# A minibinder against type-5 uracil-DNA glycosylase

The binder covered a patch on the type-5 uracil-DNA glycosylase of Mycobacterium leprae where a helical phenylalanine sat among glutamines and arginines, with a glycine-containing loop nearby. The structures and all effects on binding described here were computed by a structure prediction model, so they are plausible estimates and not measurements.

Target sequence: MLSGGAGSIPELNAQISVCRACPRLVDWREEVAVVKRRAFADQPYWGRPVPGWGSEQPRLLIVGLAPAAHGANRTGRMFTGDRSGDQLYAALHRAGLVNLPISMDAADGLQANQIRITAPVRCAPPGNAPTQAEWVTCSPWLEAEWRLVSEYVRAIVALGGFAWQIVLRLPGVSAMRKPRFSHGVVAQLYAGVRLLGCYHPSQQNMFTGRLTPAMLDDIFRDAKKLAGI

Starting binder, 90 residues: GKLTEAQLIDIIDQMEEIELSDFKNKDDLRMFLAALYKKLLGLDIDPDNIELDYEFHRNAFEKVISGFSDDLRSKFFRLYDKIFFYAMKQ

The two are predicted to dock like this:
Amino acid sequence: MLSGGAGSIPELNAQISVCRACPRLVDWREEVAVVKRRAFADQPYWGRPVPGWGSEQPRLLIVGLAPAAHGANRTGRMFTGDRSGDQLYAALHRAGLVNLPISMDAADGLQANQIRITAPVRCAPPGNAPTQAEWVTCSPWLEAEWRLVSEYVRAIVALGGFAWQIVLRLPGVSAMRKPRFSHGVVAQLYAGVRLLGCYHPSQQNMFTGRLTPAMLDDIFRDAKKLAGI
Amino acid sequence: GKLTEAQLIDIIDQMEEIELSDFKNKDDLRMFLAALYKKLLGLDIDPDNIELDYEFHRNAFEKVISGFSDDLRSKFFRLYDKIFFYAMKQ
Repeated sequence: MLSGGAGSIPELNAQISVCRACPRLVDWREEVAVVKRRAFADQPYWGRPVPGWGSEQPRLLIVGLAPAAHGANRTGRMFTGDRSGDQLYAALHRAGLVNLPISMDAADGLQANQIRITAPVRCAPPGNAPTQAEWVTCSPWLEAEWRLVSEYVRAIVALGGFAWQIVLRLPGVSAMRKPRFSHGVVAQLYAGVRLLGCYHPSQQNMFTGRLTPAMLDDIFRDAKKLAGI
Repeated sequence: GKLTEAQLIDIIDQMEEIELSDFKNKDDLRMFLAALYKKLLGLDIDPDNIELDYEFHRNAFEKVISGFSDDLRSKFFRLYDKIFFYAMKQ
């Protein structure tokens, strides 16, 4: 019996969307949603915790960091509404993992049958920088999501070193060897699951060329192979 | 080719979306400057060889974008200054 927890992804999403456990993050995400960026002044902002998006039975799980203030905090979908997310979804489309080259909003017809995109922190943090206490407080959401999808998952892409460390801490997820994060690193997890590291597609990383679209293509080609897609 | 107005607008838009706190050290600033030399002048410069001389780089970029509108030039340098001086403090 899973008392006190969500029994399905839709139930989990509903519970996530009303969480107020982190006062600093609640204050920030809601302030951003009221003040807004000039370019989006006439648009509604989600301003709430952002659930994961994609398949409920994913072969490939993609783990980011947190919603962006004017991206997913505005749109309510992970990696949706900013240049960073546009790069991610474009790479996913080139790899055949999503049906459209851009993610815009809940009504856009974007579909993914093999992948799920999630994050350890569900509220937009100031400076894209949640505190350790905040991600620990938020961790039960990712843990619950993992419990609901882990039987289907064969590969995980961690977008950045923080995501890498978070995945290695998930319940029932452990590796005999825990290599340090680097772009392209692979760790073998229990039950045949593989963890693949990728630089986060932050605007800084993309602008400077630390991460390129071709590097993202290489990652998702490798991730598909690891996931059996 | 020669830098176009559409290209400069795109570069400015990209710079505006950079989160300042992602600059953790001066090597991040060197990578940013190298990226600007590539995007504005087509030059491949090793970031490790870039001295952090504010006026030198600003003057180089000013020459490249001097033919564009005051509005575009002003916005570019407002963002450039914000990034440069934030990153120098790290």

Binder helices 1 and 2 gathered around target Phe207, and the loop between them reached target Gly127, Gln203 and Gln204. Binder Asp10 and Glu17 formed salt bridges with target Arg83, as did binder Asp28 with target Arg210.

Every edit was made in the binder. Each new design was built from, and compared with, the best one so far, called the working design.

## The periphery and the face of helix 2

Asp44Asn/Phe56Tyr improved predicted affinity for the target. The first edit removed a negative charge from a loop, and the second added a hydroxyl to a ring in helix 3. Neither position kept up a contact with the target before or after, so the contacts did not explain the gain. Both edits were carried forward.

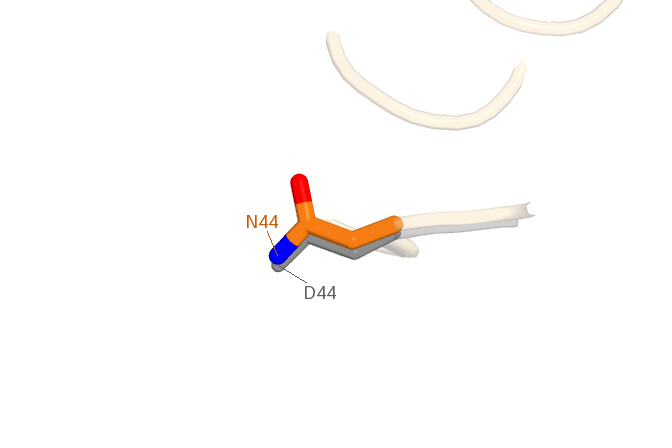
Asp44Asn, with the old side chain in gray and the new in orange; target residues are blue in close-ups, but none lay near enough to draw here. These views use one predicted model apiece and draw its polar contacts as dashes; some don't hold up in repeat predictions, and the text doesn't count them.

Ala35Trp/Lys39Trp was worth a look, because it greatly impaired modelled binding. Both original residues lay in helix 2 against target Phe207, and the variant could not be placed on the target with confidence. Two bulky indole rings may have been more than this space could hold, and the pair was dropped.

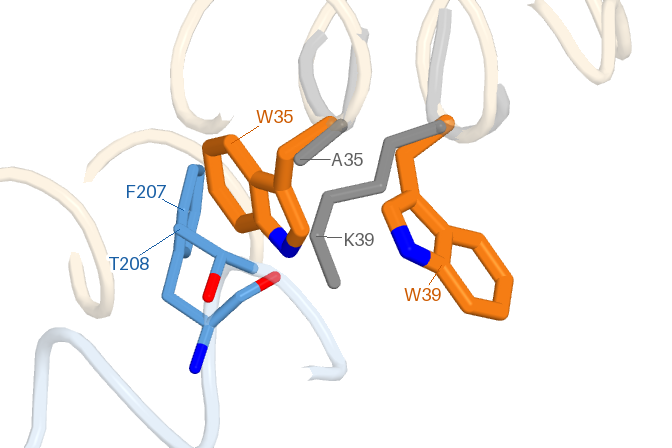
Ala35Trp/Lys39Trp laid onto the earlier design's pose, with target Phe207 and Thr208.

## The connecting loop and its neighbours

According to the prediction, the Asp22Tyr variant bound the target worse than the working design. In the binder's loop, Asp22 had rested against target Gln204 and made a backbone hydrogen bond to it. Tyrosine lost that bond, although it lay against target Ser202 and Gln204 and hydrogen-bonded to Asn128. The new contacts apparently did not repay the cost of fitting a large ring there, so Asp22 stayed.

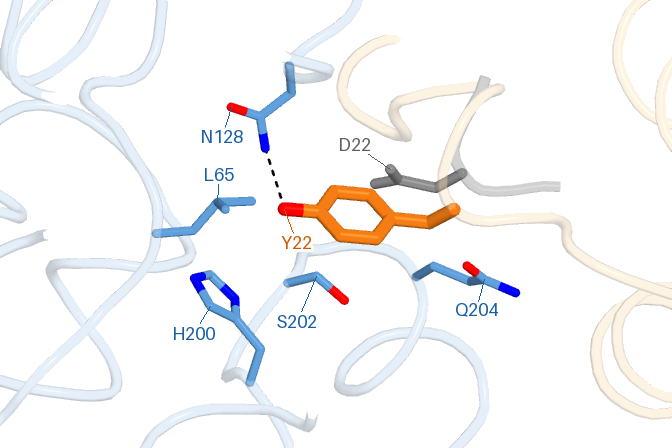
Asp22Tyr among target Leu65, Asn128, His200, Ser202 and Gln204.

Under Ile11Met/Ser21His, the computed interface became weaker. Methionine in helix 1 still met target Phe207, but histidine in the loop only grazed target Gly127, whose backbone the serine had hydrogen-bonded. Binder Glu19 also lost touch with Gly127, and binder Gln14 lost its backbone hydrogen bond to target Gln203. The larger histidine may have displaced the loop, though the methionine could have contributed. Neither edit was kept.

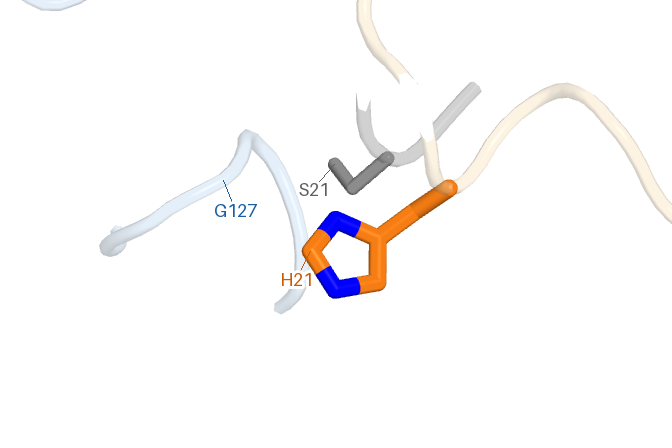
Ser21His beside target Gly127.

## The helices, on and off the interface

Asp28Thr/Ala35Thr sharply weakened predicted affinity and was discarded. In helix 2, Asp28 had paired with target Arg210, and Ala35 had sat against target Phe207. The variant had no reliable pose from which to read new contacts. Loss of the charge pair and crowding by a branched side chain at position 35 were both plausible causes.

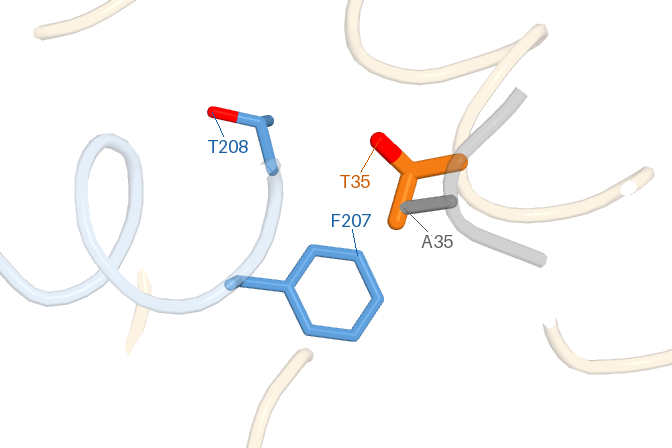
Ala35Thr with target Phe207 and Thr208.

Met15Ile deserved attention, because it improved modelled binding. This helix 1 position lay against target Phe207 with either side chain, so the gain came without a new partner. Isoleucine is branched and less flexible than methionine, and it may have offered the ring a firmer surface. This lone edit entered the working design.

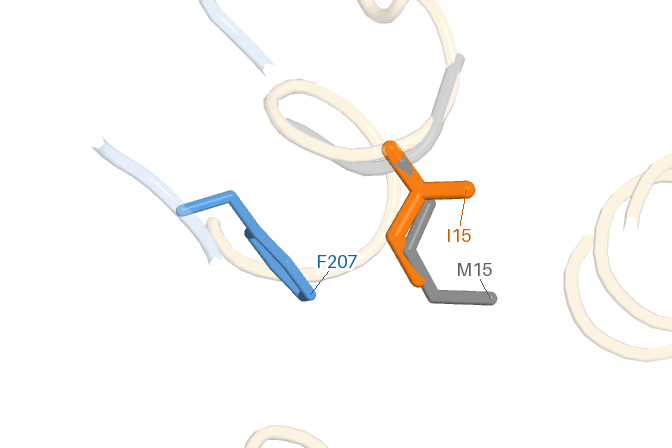
Met15Ile next to target Phe207.

By the prediction, the Ile9Val/Val64Thr variant bound about as well as the working design. Position 9 in helix 1 and position 64 in helix 3 had no lasting contact with the target in either form. These small changes seemed to be tolerated, but they were not adopted.

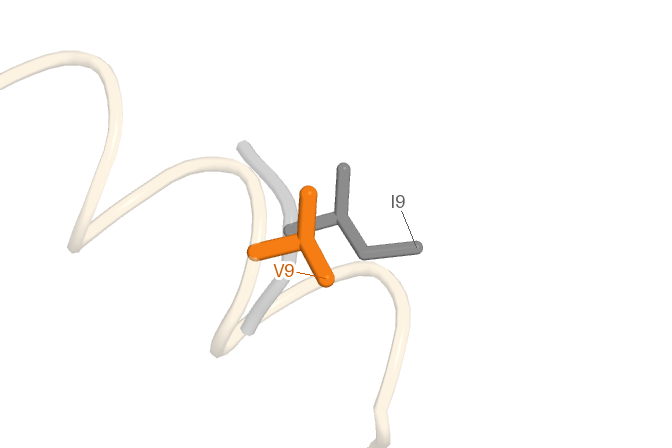
Ile9Val, with no target residue close enough to draw.

With Asp13Tyr/Asp28Thr, the modelled interface became much weaker. Asp13 in helix 1 had only brushed target Arg83, and tyrosine found no stable partner. In this working design's model, Asp28 lay just within reach of target Gln204 and Arg210, and threonine kept only the faint touch on Gln204. Binder Glu19 also slipped off target Gly127. Such light contacts hardly explained so large a loss, although removing two negative charges near arginines may have reduced longer-range attraction. Both aspartates stayed.

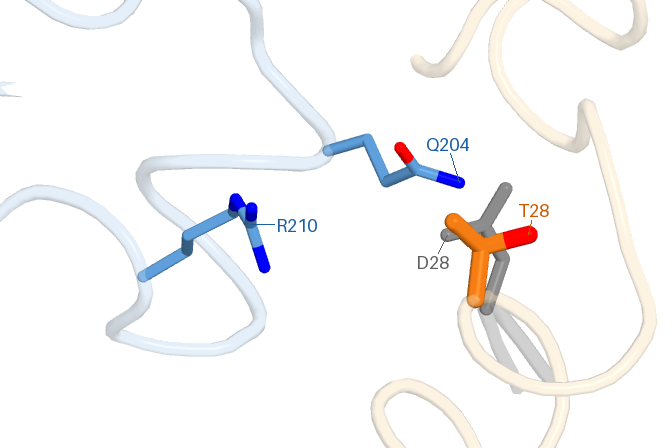
Asp28Thr with target Gln204 and Arg210.

Ile9Val alone left predicted affinity essentially as it was. Neither side chain engaged the target from this helix 1 site, which suggested that the extra carbon of isoleucine mattered little to binding. The working design retained Ile9.

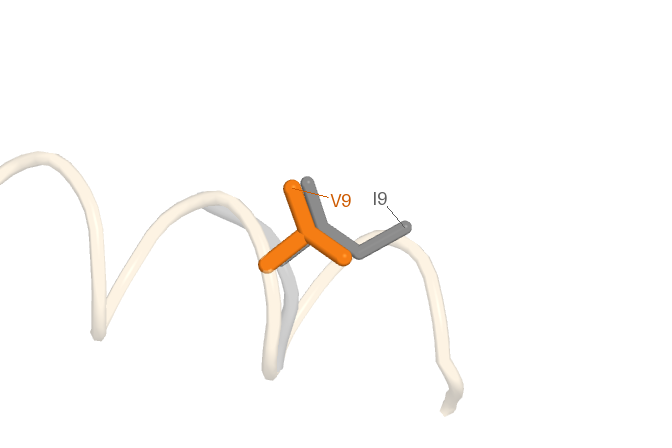
Ile9Val as a single edit, with no target residue within drawing range.

## Helix 1 and the loop that follows it

Gln14Met/Ser21Thr merited a look, because it severely impaired computed binding. Methionine in helix 1 still leaned on target Arg83 and Phe207, but the backbone hydrogen bond to target Gln203 disappeared. Threonine preserved the loop's hydrogen bond to the backbone of target Gly127. The visible loss thus lay at position 14, though threonine's added methyl group could also have strained the loop. The pair was set aside.

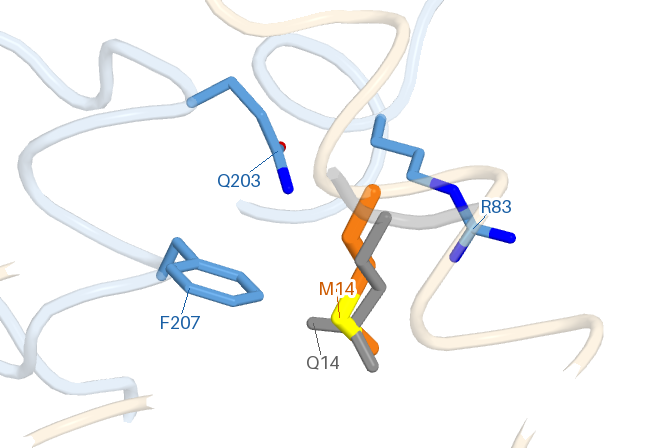
Gln14Met with target Arg83, Gln203 and Phe207.

The prediction had the Asp10Gly/Ser21Asp variant binding far worse than the working design, and its placement on the target was uncertain. Glycine removed the carboxylate that had paired with target Arg83, and it also tends to loosen helices. Aspartate, unlike serine, has no hydroxyl with which to donate a hydrogen bond to the backbone of target Gly127. Either change could have done the damage, and neither was kept.

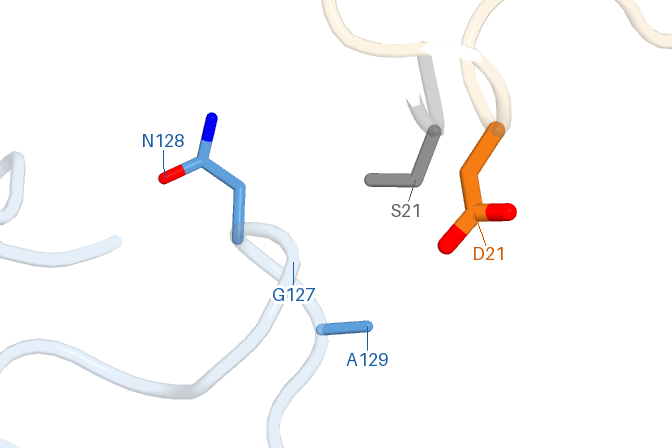
Ser21Asp near target Gly127, Asn128 and Ala129.

Under Ile18Tyr/Glu19His, the predicted interface became far weaker. Tyrosine kept the contacts that isoleucine had made with target Gln203, Gln204 and Phe207, while histidine held on to target Asn128 but lost Gly127. The changes spread beyond the loop. Binder Glu17 lost its salt bridge to target Arg83, binder Met31 left target Arg210, and binder Gln14 exchanged its backbone hydrogen bond to target Gln203 for another hydrogen bond to that residue. The two rings may have shifted how the binder sat, and both were rejected.

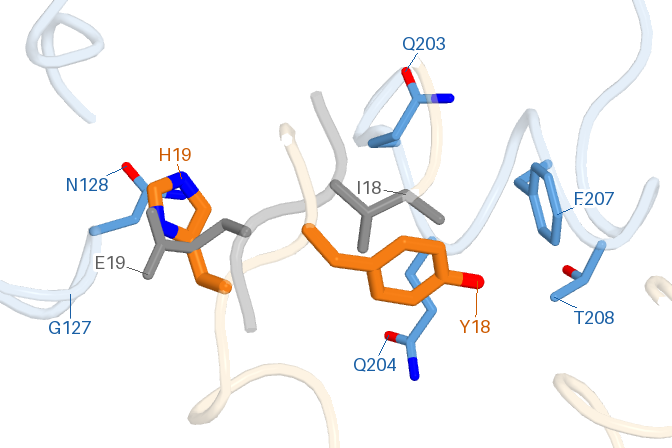
Ile18Tyr/Glu19His with target Gly127, Asn128, Gln203, Gln204, Phe207 and Thr208.

## Outlying sites, the Phe207 contact and the charged edges

Leu41Met/Glu51Lys raised predicted affinity for the target. One edit exchanged hydrophobic side chains in helix 2, and the other reversed a charge in a loop. Neither site was in regular contact with the target before or after, so the reason for the gain, and each edit's share in it, remained unknown. Both joined the working design.

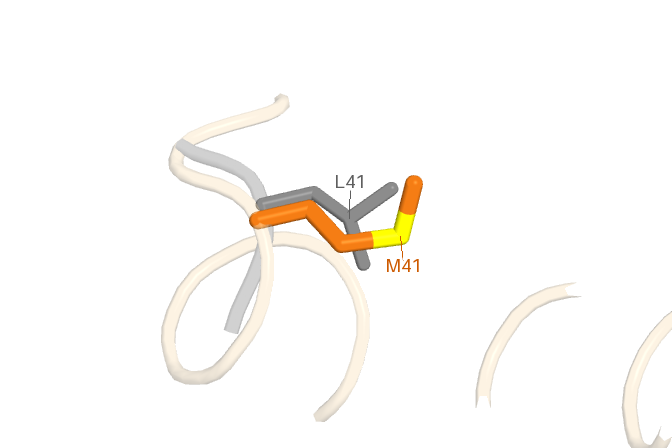
Leu41Met, with no target residue near enough to show.

Ile15Met/Arg78Ser was of interest, because it impaired modelled binding. Position 15 still touched target Phe207, and position 78 in helix 4 had no settled target contact with either residue. The loss agreed with the earlier advantage of isoleucine over methionine, although the serine might have added to it. The working design was unchanged.

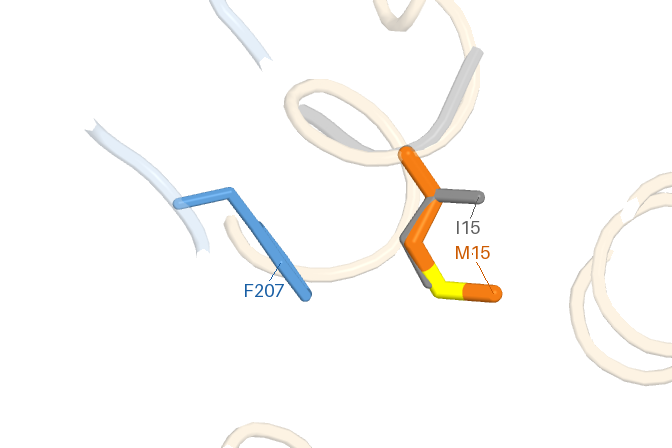
Ile15Met against target Phe207.

According to the prediction, the Asp28Thr variant bound worse than the working design. Here Asp28 in helix 2 had formed a salt bridge with target Arg210, whereas threonine merely skimmed target Gln204. Tested alone, the edit supported the inference that a negative charge suited this edge. Both earlier designs containing it had fared far worse than their own working designs, hinting that the accompanying edits carried costs too. Asp28 was retained.

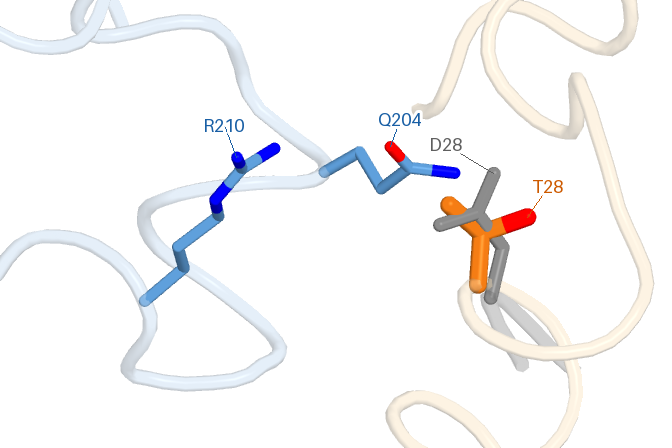
Asp28Thr as a single edit, with target Gln204 and Arg210.

With Asp10Asn/Asp22Asn, the computed interface became much weaker. Each edit kept roughly the same shape while removing a charge. In helix 1, the salt bridge from position 10 to target Arg83 faded to a marginal contact. In the loop, Asn22 stayed against target Gln204 and made a backbone hydrogen bond to it that Asp22 lacked in this working design. The lost salt bridge looked the likelier cause, though neither edit was tested alone. Both were dropped.

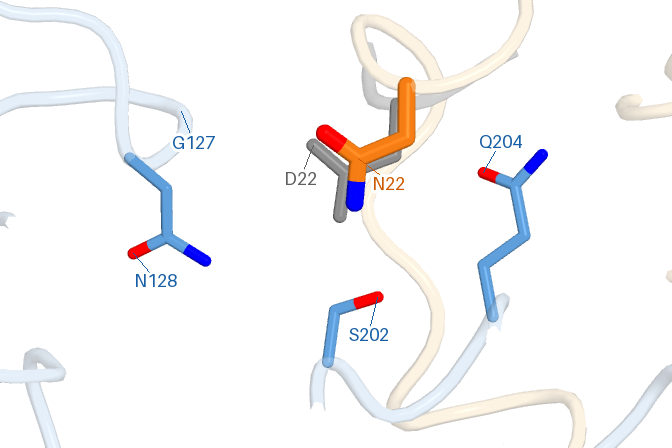
Asp22Asn with target Gly127, Asn128, Ser202 and Gln204.

Ile15Met/Asp48Ser lowered predicted affinity and was not carried forward. Methionine again kept the contact with target Phe207, and loop position 48 had no persistent target partner before or after. A poorer fit of methionine at position 15 was the simplest reading, though an effect of the serine could not be excluded.

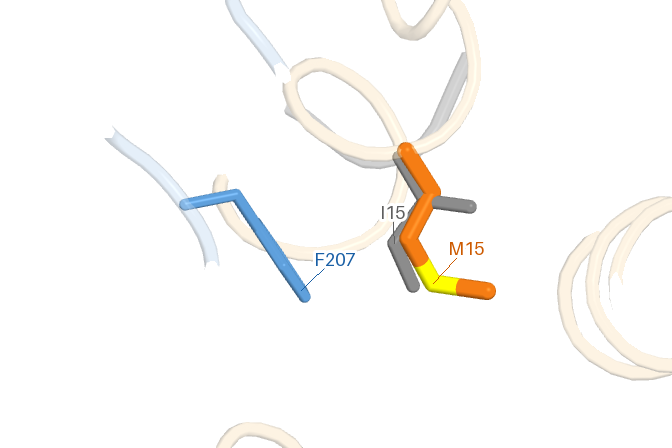
Ile15Met beside target Phe207.

## The interface as a whole

The best design overall carried Met15Ile/Leu41Met/Asp44Asn/Glu51Lys/Phe56Tyr. It was predicted to bind far better than the starting design, and its interface was modelled with confidence.

Final binder sequence: GKLTEAQLIDIIDQIEEIELSDFKNKDDLRMFLAALYKKLMGLNIDPDNIKLDYEYHRNAFEKVISGFSDDLRSKFFRLYDKIFFYAMKQ

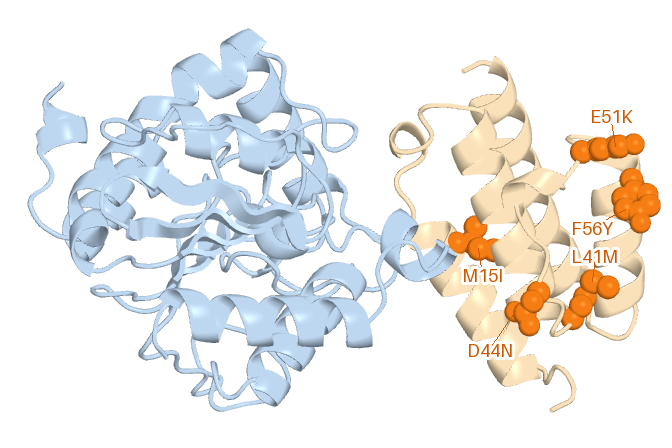
The final complex, with the target in pale blue, the binder in pale orange and the side chains that differ from the start as orange spheres.

The predictions favored a snug, largely hydrophobic cradle for target Phe207, formed by binder Ile11, Gln14, Ile15, Ile18, Phe32, Ala35, Leu36 and Lys39, with Met31 alongside on target Thr208 and Arg210. The clearest preference there was for isoleucine over methionine at position 15. At the edges they favored acidic side chains, with binder Asp10 and Glu17 facing target Arg83 and binder Asp28 facing target Arg210. They also favored keeping the polar contacts of binder Gln14 with target Gln203, of Glu19 and the small Ser21 with target Gly127, and of Asp22 with target Gln204.

The changes to avoid, on these predictions, were tyrosine at binder position 22 and loss of the acid at 28. Paired edits argued less directly against removing the acid at 10, replacing Gln14 or Ser21, and putting larger side chains at 18, 19, 35 or 39. Positions away from the target were also worth exploring, since two pairs of edits there improved predicted binding for reasons the contacts did not reveal.